# Refining a nanobody against a bacterial YbhB/YbcL protein

The starting design is a nanobody that sets all three of its binding loops against the target, a bacterial Raf kinase inhibitor-like protein of the YbhB/YbcL family.

Target sequence: MKLVSPAFACGEALPVDFTRHGANLSPALAWSELPTSTVTLALTCADPDASRLWYHWVIWNIPPHWTGLPQRFPRCAELQGLRQGTTSYRTLGFDGPEPPPGESHRYIFRLYALDRRLNLAAGAPAPQLERAMDGKVLATAGIKGLYTSPERSLSW

Starting nanobody: QVQLVESGGGSVQAGGSLRLSCAASGQTPLFYAMGWFRQAPGKEREGVAALEVIEGGTYYADSVKGRFTVSLDNAKNTVYLQMNSLKPEDTALYYCAATILYLDDLLLPSKYDYWGQGTQVTVSA

In silico complex, binder last:
């Protein structure tokens, strides 16, 4: 199972428009080589370098016949059977990086192939999604982007 | 793996109508935009009409506004172009295209990643 983005290669810089310092858009994502028994997909974006694990995106029940998500995915609770959850910012849908000034953090997009559809209400936070997926994951894939916040301006 | 297949082209007299269809088949991503482009012999490919797949916004070239209508049937994964009041100047090879990328100008062909083979439209005087 593979996860890629046309916007960045794994371990390379995440462009500013996919962060709160730019347009705050979700990047386009593409995947392939799903297990044949895949029923739905789930995806998270998380920052493990924050003071606590910080979730930027929470999605589940993605249709298994889709091969990716477009850039600028809408911040909606439900779309075509999929559901989105609440980020660590307490916002719905993708909400991008904003590490402290001068800090460089990793942003890990992780895709999960699931053996069933999840009965989890829209707006659930990532820990609830992770508990709902327990024992149901067939495979995972990931891609990471790096983002460094600008140093604080001297005009302050 | 993604196949875009156009249909509905043909020959018609000026003032006539045609409806083009473009079906997306195979395992497809959720697209950001889908649209119609055309190329006459000896000319560059130009945008005709396009739509945002999720938000539903529609965009038209000035030369076709009020005559052409683009629409999407999500259930069939099919985009349509209704062409009314056709002119000889509309004669071209018409292409369906799609993209997963965000665009400011949906009529820019350089931003589209997926293309059909084209269907010929010929409008006789």
């Amino acid at each position: 199972m593979k996860l890629v983005s046309p916007a960045f290669a794994c371990g390379e810089a995440l462009p500013v428009d996919f962060t709160r310092h730019g347009a705050n858009l979700s990047p386009a994502l593409a995947w392939s080589e799903l297990p044949t028994s895949t029923v739905t997909l789930a995806l998270t974006c998380a920052d493990p370098d924050a003071s606590r694990l910080w979730y930027h995106w929470v999605i589940w029940n993605i249709p298994p016949h889709w091969t990716g998500l477009p850039q600028r995915f809408p911040r909606c609770a439900e779309l075509q059977g999929l559901r989105q959850g609440t980020t660590s910012y307490r916002t719905l849908g993708f909400d991008g990086p904003e590490p402290p000034p001068g800090e460089s953090h990793r942003y890990i997009f992780r895709l999960y192939a699931l053996d069933r559809r999840l009965n989890l209400a829209a707006g659930a936070p990532a820990p609830q999604l992770e508990r709902a997926m327990d024992g149901k994951v067939l495979a995972t894939a990931g891609i990471k982007g790096l983002y460094t916040s600008p140093e604080r301006s001297l005009s302050w | 793996q993604v196949q875009l297949v156009e249909s509905g082209g043909g020959s018609v007299q000026a003032g006539g109508s045609l409806r083009l269809s473009c079906a997306a088949s195979g395992q497809t991503p959720l697209f950001y935009a889908m649209g119609w482009f055309r190329q006459a012999p000896g000319k560059e490919r130009e945008g005709v009409a396009a739509l945002e797949v999720i938000e539903g916004g529609t965009y038209y070239a000035d030369s076709v506004k009020g005559r052409f209508t683009v629409s999407l049937d999500n259930a069939k994964n099919t985009v349509y172009l209704q062409m009314n009041s056709l002119k000889p100047e509309d004669t071209a090879l018409y292409y369906c295209a799609a993209t997963i990328l965000y665009l400011d100008d949906l009529l820019l062909p350089s931003k589209y990643d997926y293309w059909g083979q084209g269907t010929q439209v010929t409008v006789s005087a």

Residues are numbered sequentially along each chain, not by an antibody scheme. Every structure and binding change here is a computational prediction, not an observation.

In CDR1, the binder's Thr28 and Leu30 form backbone hydrogen bonds with target Thr67 and Gly68, and Leu30 nestles against target Trp66, Pro70 and Phe73. In CDR2, Ile54 rests on target Pro74 and Leu79. In CDR3, Ile100 bonds backbone to backbone with target Gln71, while Tyr102 lies against target Leu25, Gln71 and Arg72.

Each variant changes the binder and is compared with the reference, the best design so far.

## 1. Leucine 101 to phenylalanine

For this variant, predicted affinity declines sharply. Leu101, in CDR3, only grazes target Pro6, Ala28 and Gln71. With phenylalanine, no reliable bound arrangement emerges, a loss those light contacts do not explain.

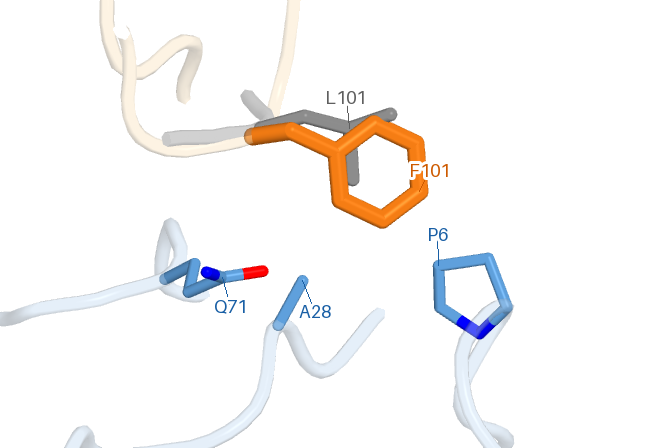
Leucine 101 to phenylalanine near target Pro6, Ala28 and Gln71, with the old side chain gray, the new one orange and target residues blue. In every panel, a dashed line is a polar contact in that particular model; the text counts only contacts that most of the models share.

## 2. Leucine 30 to isoleucine, tyrosine 32 to phenylalanine

Modelling places this pair far below the reference, without a dependable pose. Isoleucine branches closer to the backbone than leucine and may fit poorly against target Trp66, Pro70 and Phe73. Tyr32, which skims target Pro70, Gln71 and Arg72, also loses its hydroxyl, so either change could be responsible.

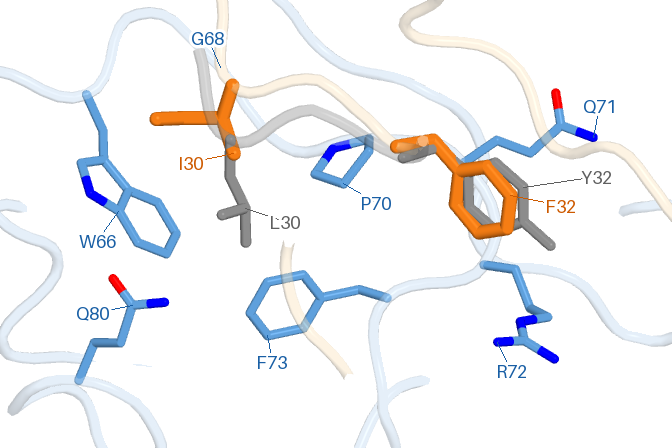
Leucine 30 to isoleucine and tyrosine 32 to phenylalanine, near target Trp66, Pro70 and Arg72.

## 3. Tyrosine 102 to tryptophan

This variant is predicted to associate less readily than the reference. Tryptophan lies against target Leu25, Gln71 and Arg72 just as tyrosine does, so the larger ring finds no new partner. The contacts leave the decline unexplained.

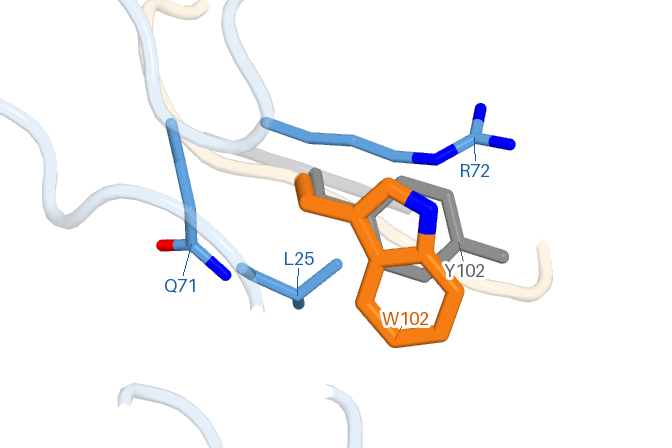
Tyrosine 102 to tryptophan beside target Leu25, Gln71 and Arg72.

## 4. Tyrosine 32 to tryptophan, isoleucine 100 to serine

The computed effect on binding is strongly unfavorable, and the binder's placement becomes uncertain. Serine gives up the hydrophobic bulk that Ile100 sets against target Ala28, while tryptophan adds bulk near target Arg72. Their effects cannot be separated.

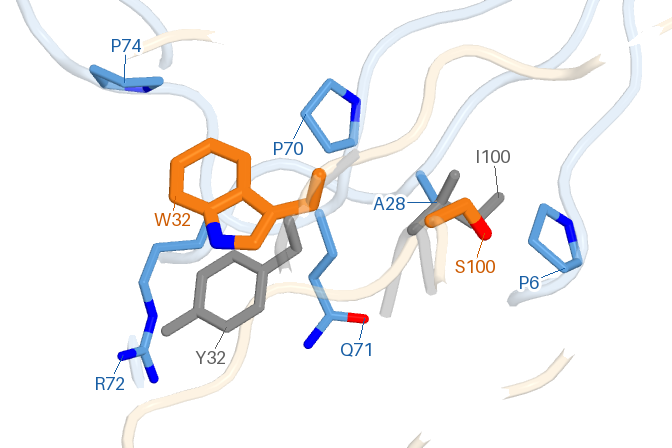
Tyrosine 32 to tryptophan and isoleucine 100 to serine, near target Ala28, Pro70, Gln71 and Arg72.

## 5. Threonine 28 to glutamine, tyrosine 102 to leucine

With these changes, the binder is expected to underperform the reference badly, and it has no convincing pose. Leucine removes the flat ring lying against target Leu25, Gln71 and Arg72. Glutamine alters the residue whose backbone bonds to target Thr67. Either may matter.

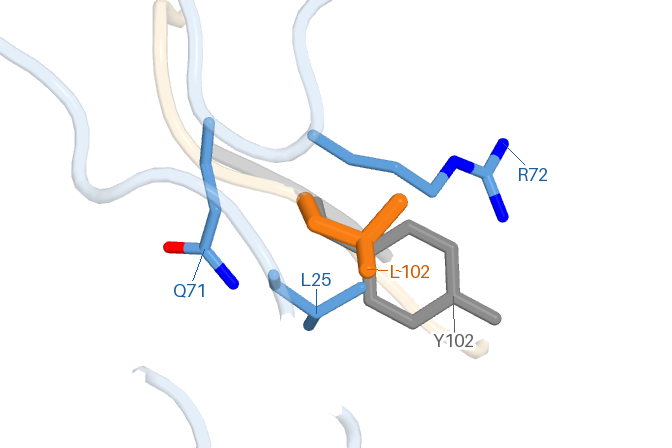
Tyrosine 102 to leucine beside target Leu25, Gln71 and Arg72.

## 6. Threonine 28 to isoleucine

Predicted affinity drops steeply, and the complex cannot be modelled with confidence. Thr28 bonds to target Thr67 through its backbone, which isoleucine could also do in principle. Perhaps threonine's small size or hydroxyl helps hold CDR1 in shape.

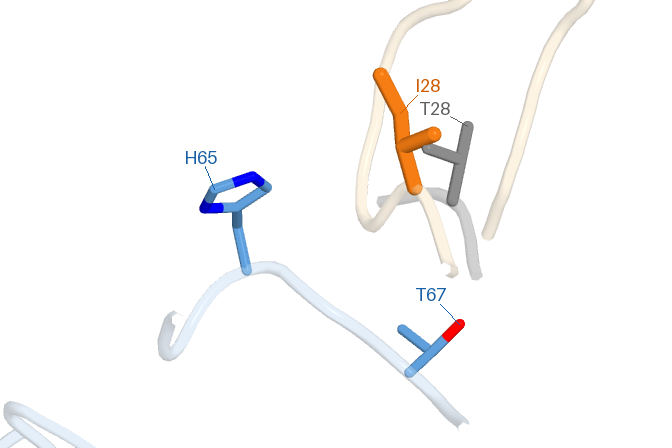
Threonine 28 to isoleucine near target His65 and Thr67.

## 7. Glutamate 55 to arginine

The calculation puts this variant well beneath the reference, with no settled pose. Glu55, in CDR2, only brushes target Pro74. Reversing its charge may be costly because the target's positively charged Arg72 is nearby.

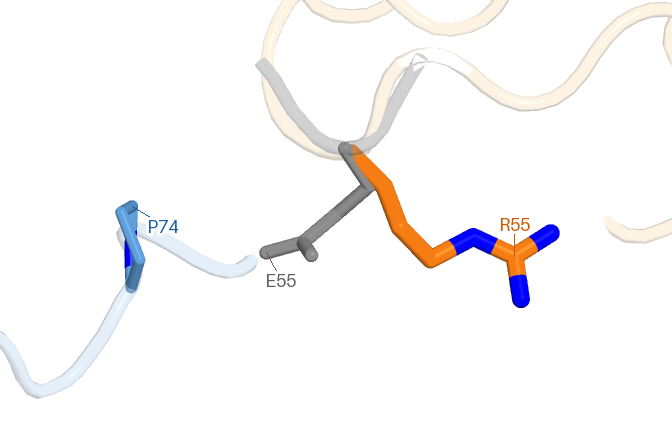
Glutamate 55 to arginine near target Pro74, overlaid on the reference pose.

## 8. Tyrosine 32 to serine

The serine variant is modelled as binding less readily. It keeps faint contact with target Pro70 and Gln71 but no longer reaches Arg72, suggesting that even tyrosine's light touch there is useful.

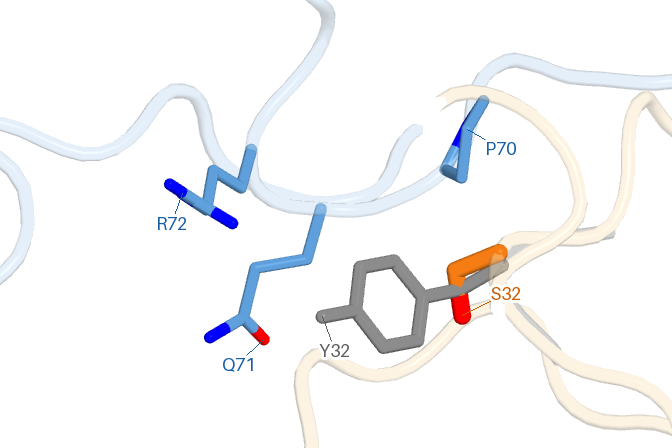
Tyrosine 32 to serine near target Pro70, Gln71 and Arg72.

## 9. Glutamine 27 to threonine, leucine 30 to serine

The predicted effect is highly unfavorable, and no trustworthy pose remains. Gln27 has only glancing contact with target His65 and Thr67, whereas Leu30 covers Trp66, Pro70 and Phe73. A small, polar serine on that hydrophobic patch is the likelier cause, though it is not tested alone.

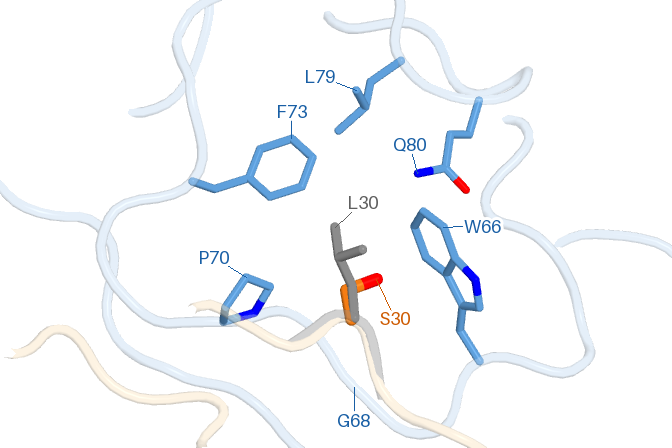
Leucine 30 to serine near target Trp66, Pro70 and Phe73, overlaid on the reference pose.

## 10. Tyrosine 32 to phenylalanine, leucine 103 to phenylalanine

With this pair, the binder is expected to outbind the reference. Phe32 now presses against target Arg72, and the binder's Glu52 gains a salt bridge to the same arginine. Position 103 has no lasting target contact before or after, but could influence the shape of CDR3, so the credit cannot be assigned. Both changes enter the reference.

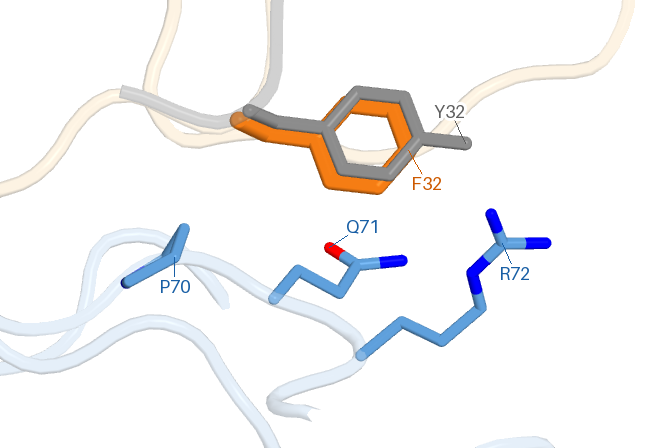
Tyrosine 32 to phenylalanine beside target Pro70, Gln71 and Arg72.

## 11. Leucine 30 to isoleucine, leucine 101 to glutamate

Computed affinity falls a long way, and the pose is no longer reliable. Leu101 now rests on target Pro6, a nonpolar surface offering nothing to a charged glutamate. Ile30 appears in another large decline, as in variant 2, but again has company.

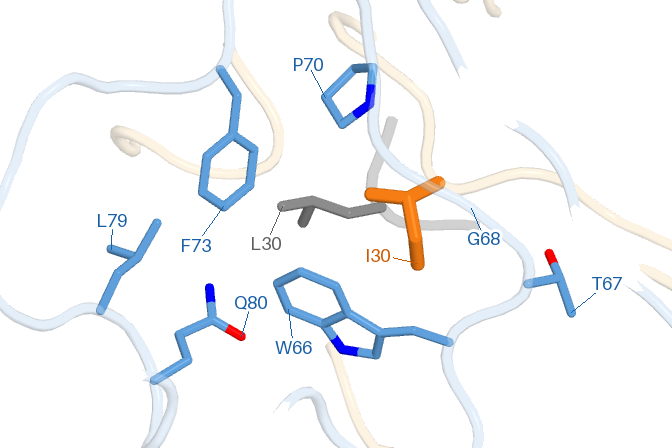
Leucine 30 to isoleucine near target Trp66, Pro70 and Phe73.

## 12. Phenylalanine 32 to glutamate, glutamate 55 to leucine

Modelling ranks this variant far below the reference and cannot place it securely. Glutamate might seem a natural partner for target Arg72, but it replaces a ring already resting there. Leucine meanwhile removes a negative charge at the edge of target Arg72 and Pro74. Either loss could contribute.

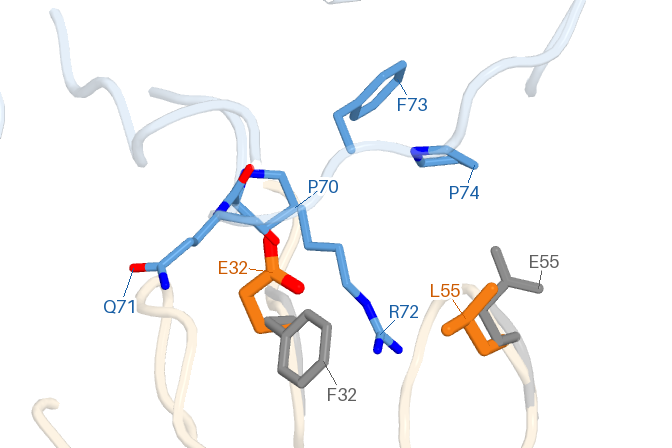
Phenylalanine 32 to glutamate and glutamate 55 to leucine near target Arg72 and Pro74, overlaid on the reference pose.

## 13. Phenylalanine 31 to tryptophan

This variant is predicted to associate more readily than the reference. Both rings merely graze target Pro70, but the binder's Gln27 now settles against target His65. The benefit may be indirect, through a small adjustment of CDR1. Trp31 is carried forward.

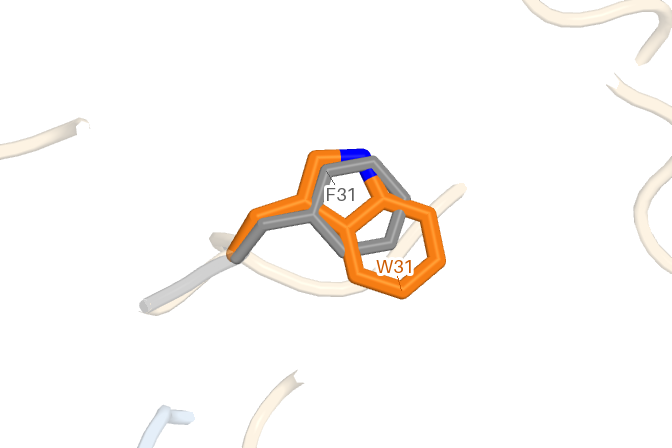
Phenylalanine 31 to tryptophan, with no target residue close enough to be drawn.

## 14. Phenylalanine 32 to tyrosine, glutamate 55 to tyrosine

The computed effect on binding is favorable. The restored Tyr32 lies against target Pro70 and Arg72 and hydrogen-bonds to the arginine. Tyr55 turns a marginal contact into firm packing on target Arg72 and Pro74, and bonds to the Arg72 backbone.

Tyrosine offers both a flat surface and a hydroxyl, which plausibly suits this site and outweighs the lost contact between binder Ile54 and target Leu79. The two changes join the reference together, their separate shares unknown.

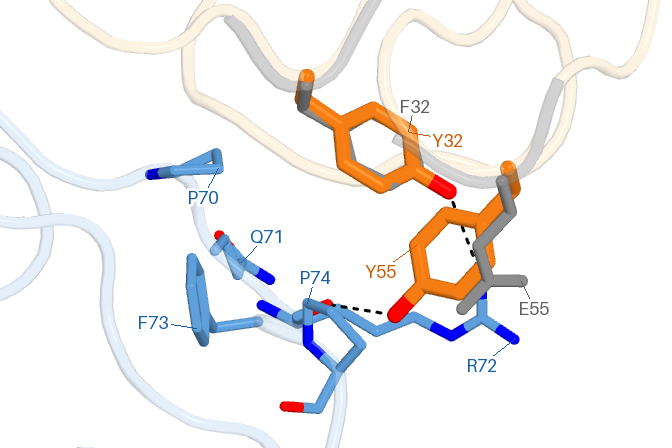
Phenylalanine 32 to tyrosine and glutamate 55 to tyrosine, near target Pro70, Arg72 and Pro74.

## 15. Leucine 30 to phenylalanine, isoleucine 100 to tryptophan

With these changes, the binder is expected to fall far short of the reference, lacking any clear pose. Leu30 fits against target Trp66 and Pro70, and Ile100 now against Pro6, Ala28 and Pro70. Both also make backbone hydrogen bonds, which a bulky ring at either position might pry apart.

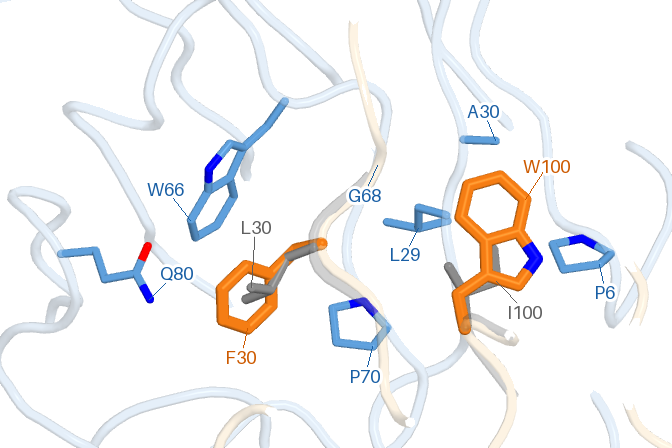
Leucine 30 to phenylalanine and isoleucine 100 to tryptophan, near target Pro6, Trp66, Gly68 and Pro70.

## 16. Tyrosine 32 to glutamate, tyrosine 55 to phenylalanine

Predicted affinity declines greatly, and no credible pose is found. Both tyrosines pack against and hydrogen-bond to target Arg72. One position loses its ring and the other its hydroxyl, so the arginine probably loses support from both.

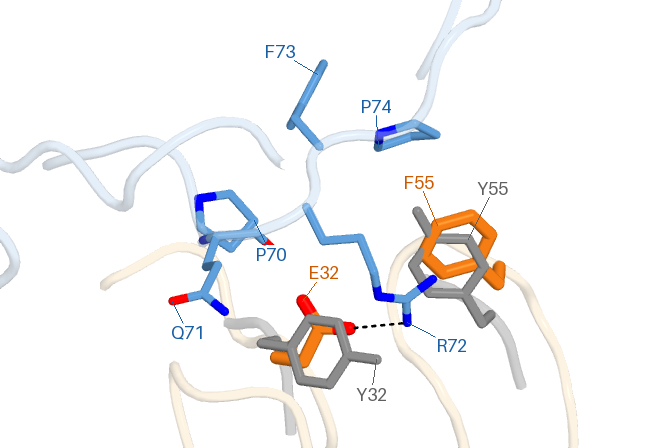
Tyrosine 32 to glutamate and tyrosine 55 to phenylalanine, near target Pro70, Arg72 and Pro74.

## 17. Glutamine 27 to leucine, tyrosine 55 to tryptophan

The calculation places this pair far below the reference. Yet Leu27 still meets target His65, and Trp55 keeps the packing on target Arg72 and Pro74 and the bond to the Arg72 backbone. Binder Ile100 loses contact with target Pro70, which hardly explains so large a drop.

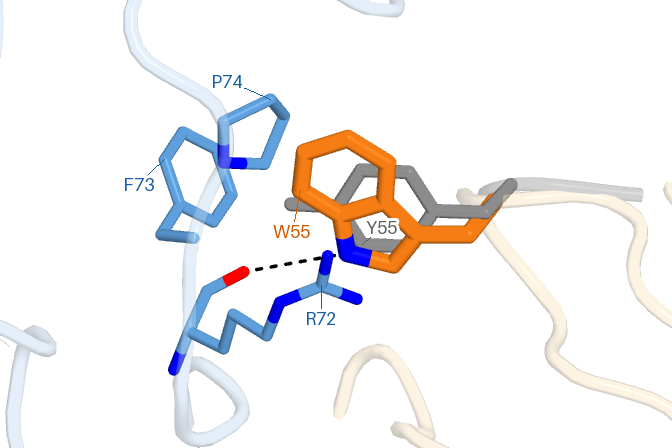
Tyrosine 55 to tryptophan beside target Arg72, Phe73 and Pro74.

## 18. Glutamine 27 to tyrosine, leucine 101 to tyrosine

This variant is modelled as associating less readily than the reference. The new rings keep the existing contacts, Tyr27 with target His65 and Tyr101 with target Pro6. Binder Ile54 regains target Leu79, but Tyr32 loses target Pro70 and Ile100 loses target Pro6. The rings may shift the binder enough to loosen its central packing.

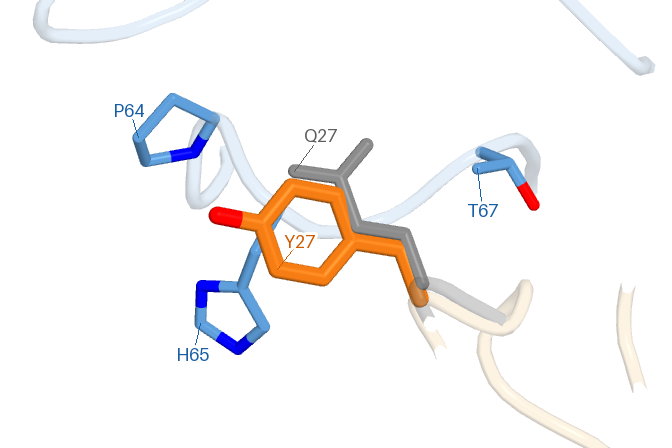
Glutamine 27 to tyrosine near target Pro64, His65 and Thr67.

## The final design and what the target favors

The best design is variant 14, predicted to bind far better than the start, with a confidently modelled interface. It carries phenylalanine 31 to tryptophan, glutamate 55 to tyrosine and leucine 103 to phenylalanine, with position 32 back at tyrosine.

Final nanobody: QVQLVESGGGSVQAGGSLRLSCAASGQTPLWYAMGWFRQAPGKEREGVAALEVIYGGTYYADSVKGRFTVSLDNAKNTVYLQMNSLKPEDTALYYCAATILYFDDLLLPSKYDYWGQGTQVTVSA

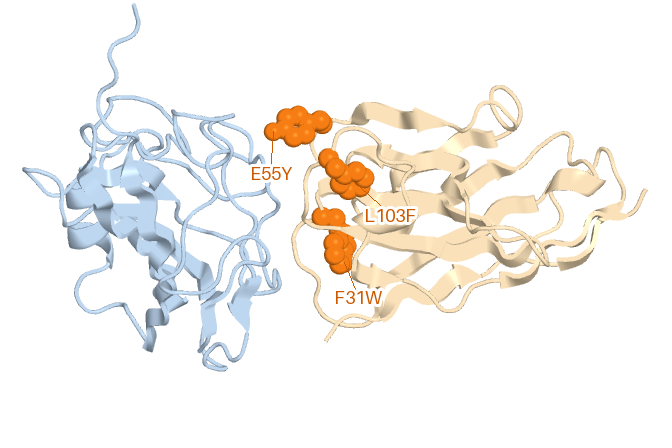
The final complex, with the target pale blue, the binder pale orange and side chains that differ from the start shown as orange spheres.

The predictions favor surrounding target Arg72 with rings of moderate size: binder Tyr32 and Tyr55, which also hydrogen-bond to it, and Tyr102. Backbone bonds from binder Thr28, Leu30 and Ile100 to target Thr67, Gly68 and Gln71 hold the loops in register.

Aliphatic side chains are preferred on the nonpolar patches: Leu30 on target Trp66 and Pro70, Ile54 on Phe73 and Pro74, Ile100 on Pro6, Ala28 and Pro70, and Leu101 on Pro6. At the edge, the predictions favor keeping binder Gln27 against target His65, and Trp31 despite its minimal contact.

Single changes argue against binder Ile28, Ser32, Arg55, Phe101 and Trp102. Paired changes suggest, less certainly, avoiding glutamate at 32 and any replacement of Leu30 or Ile100.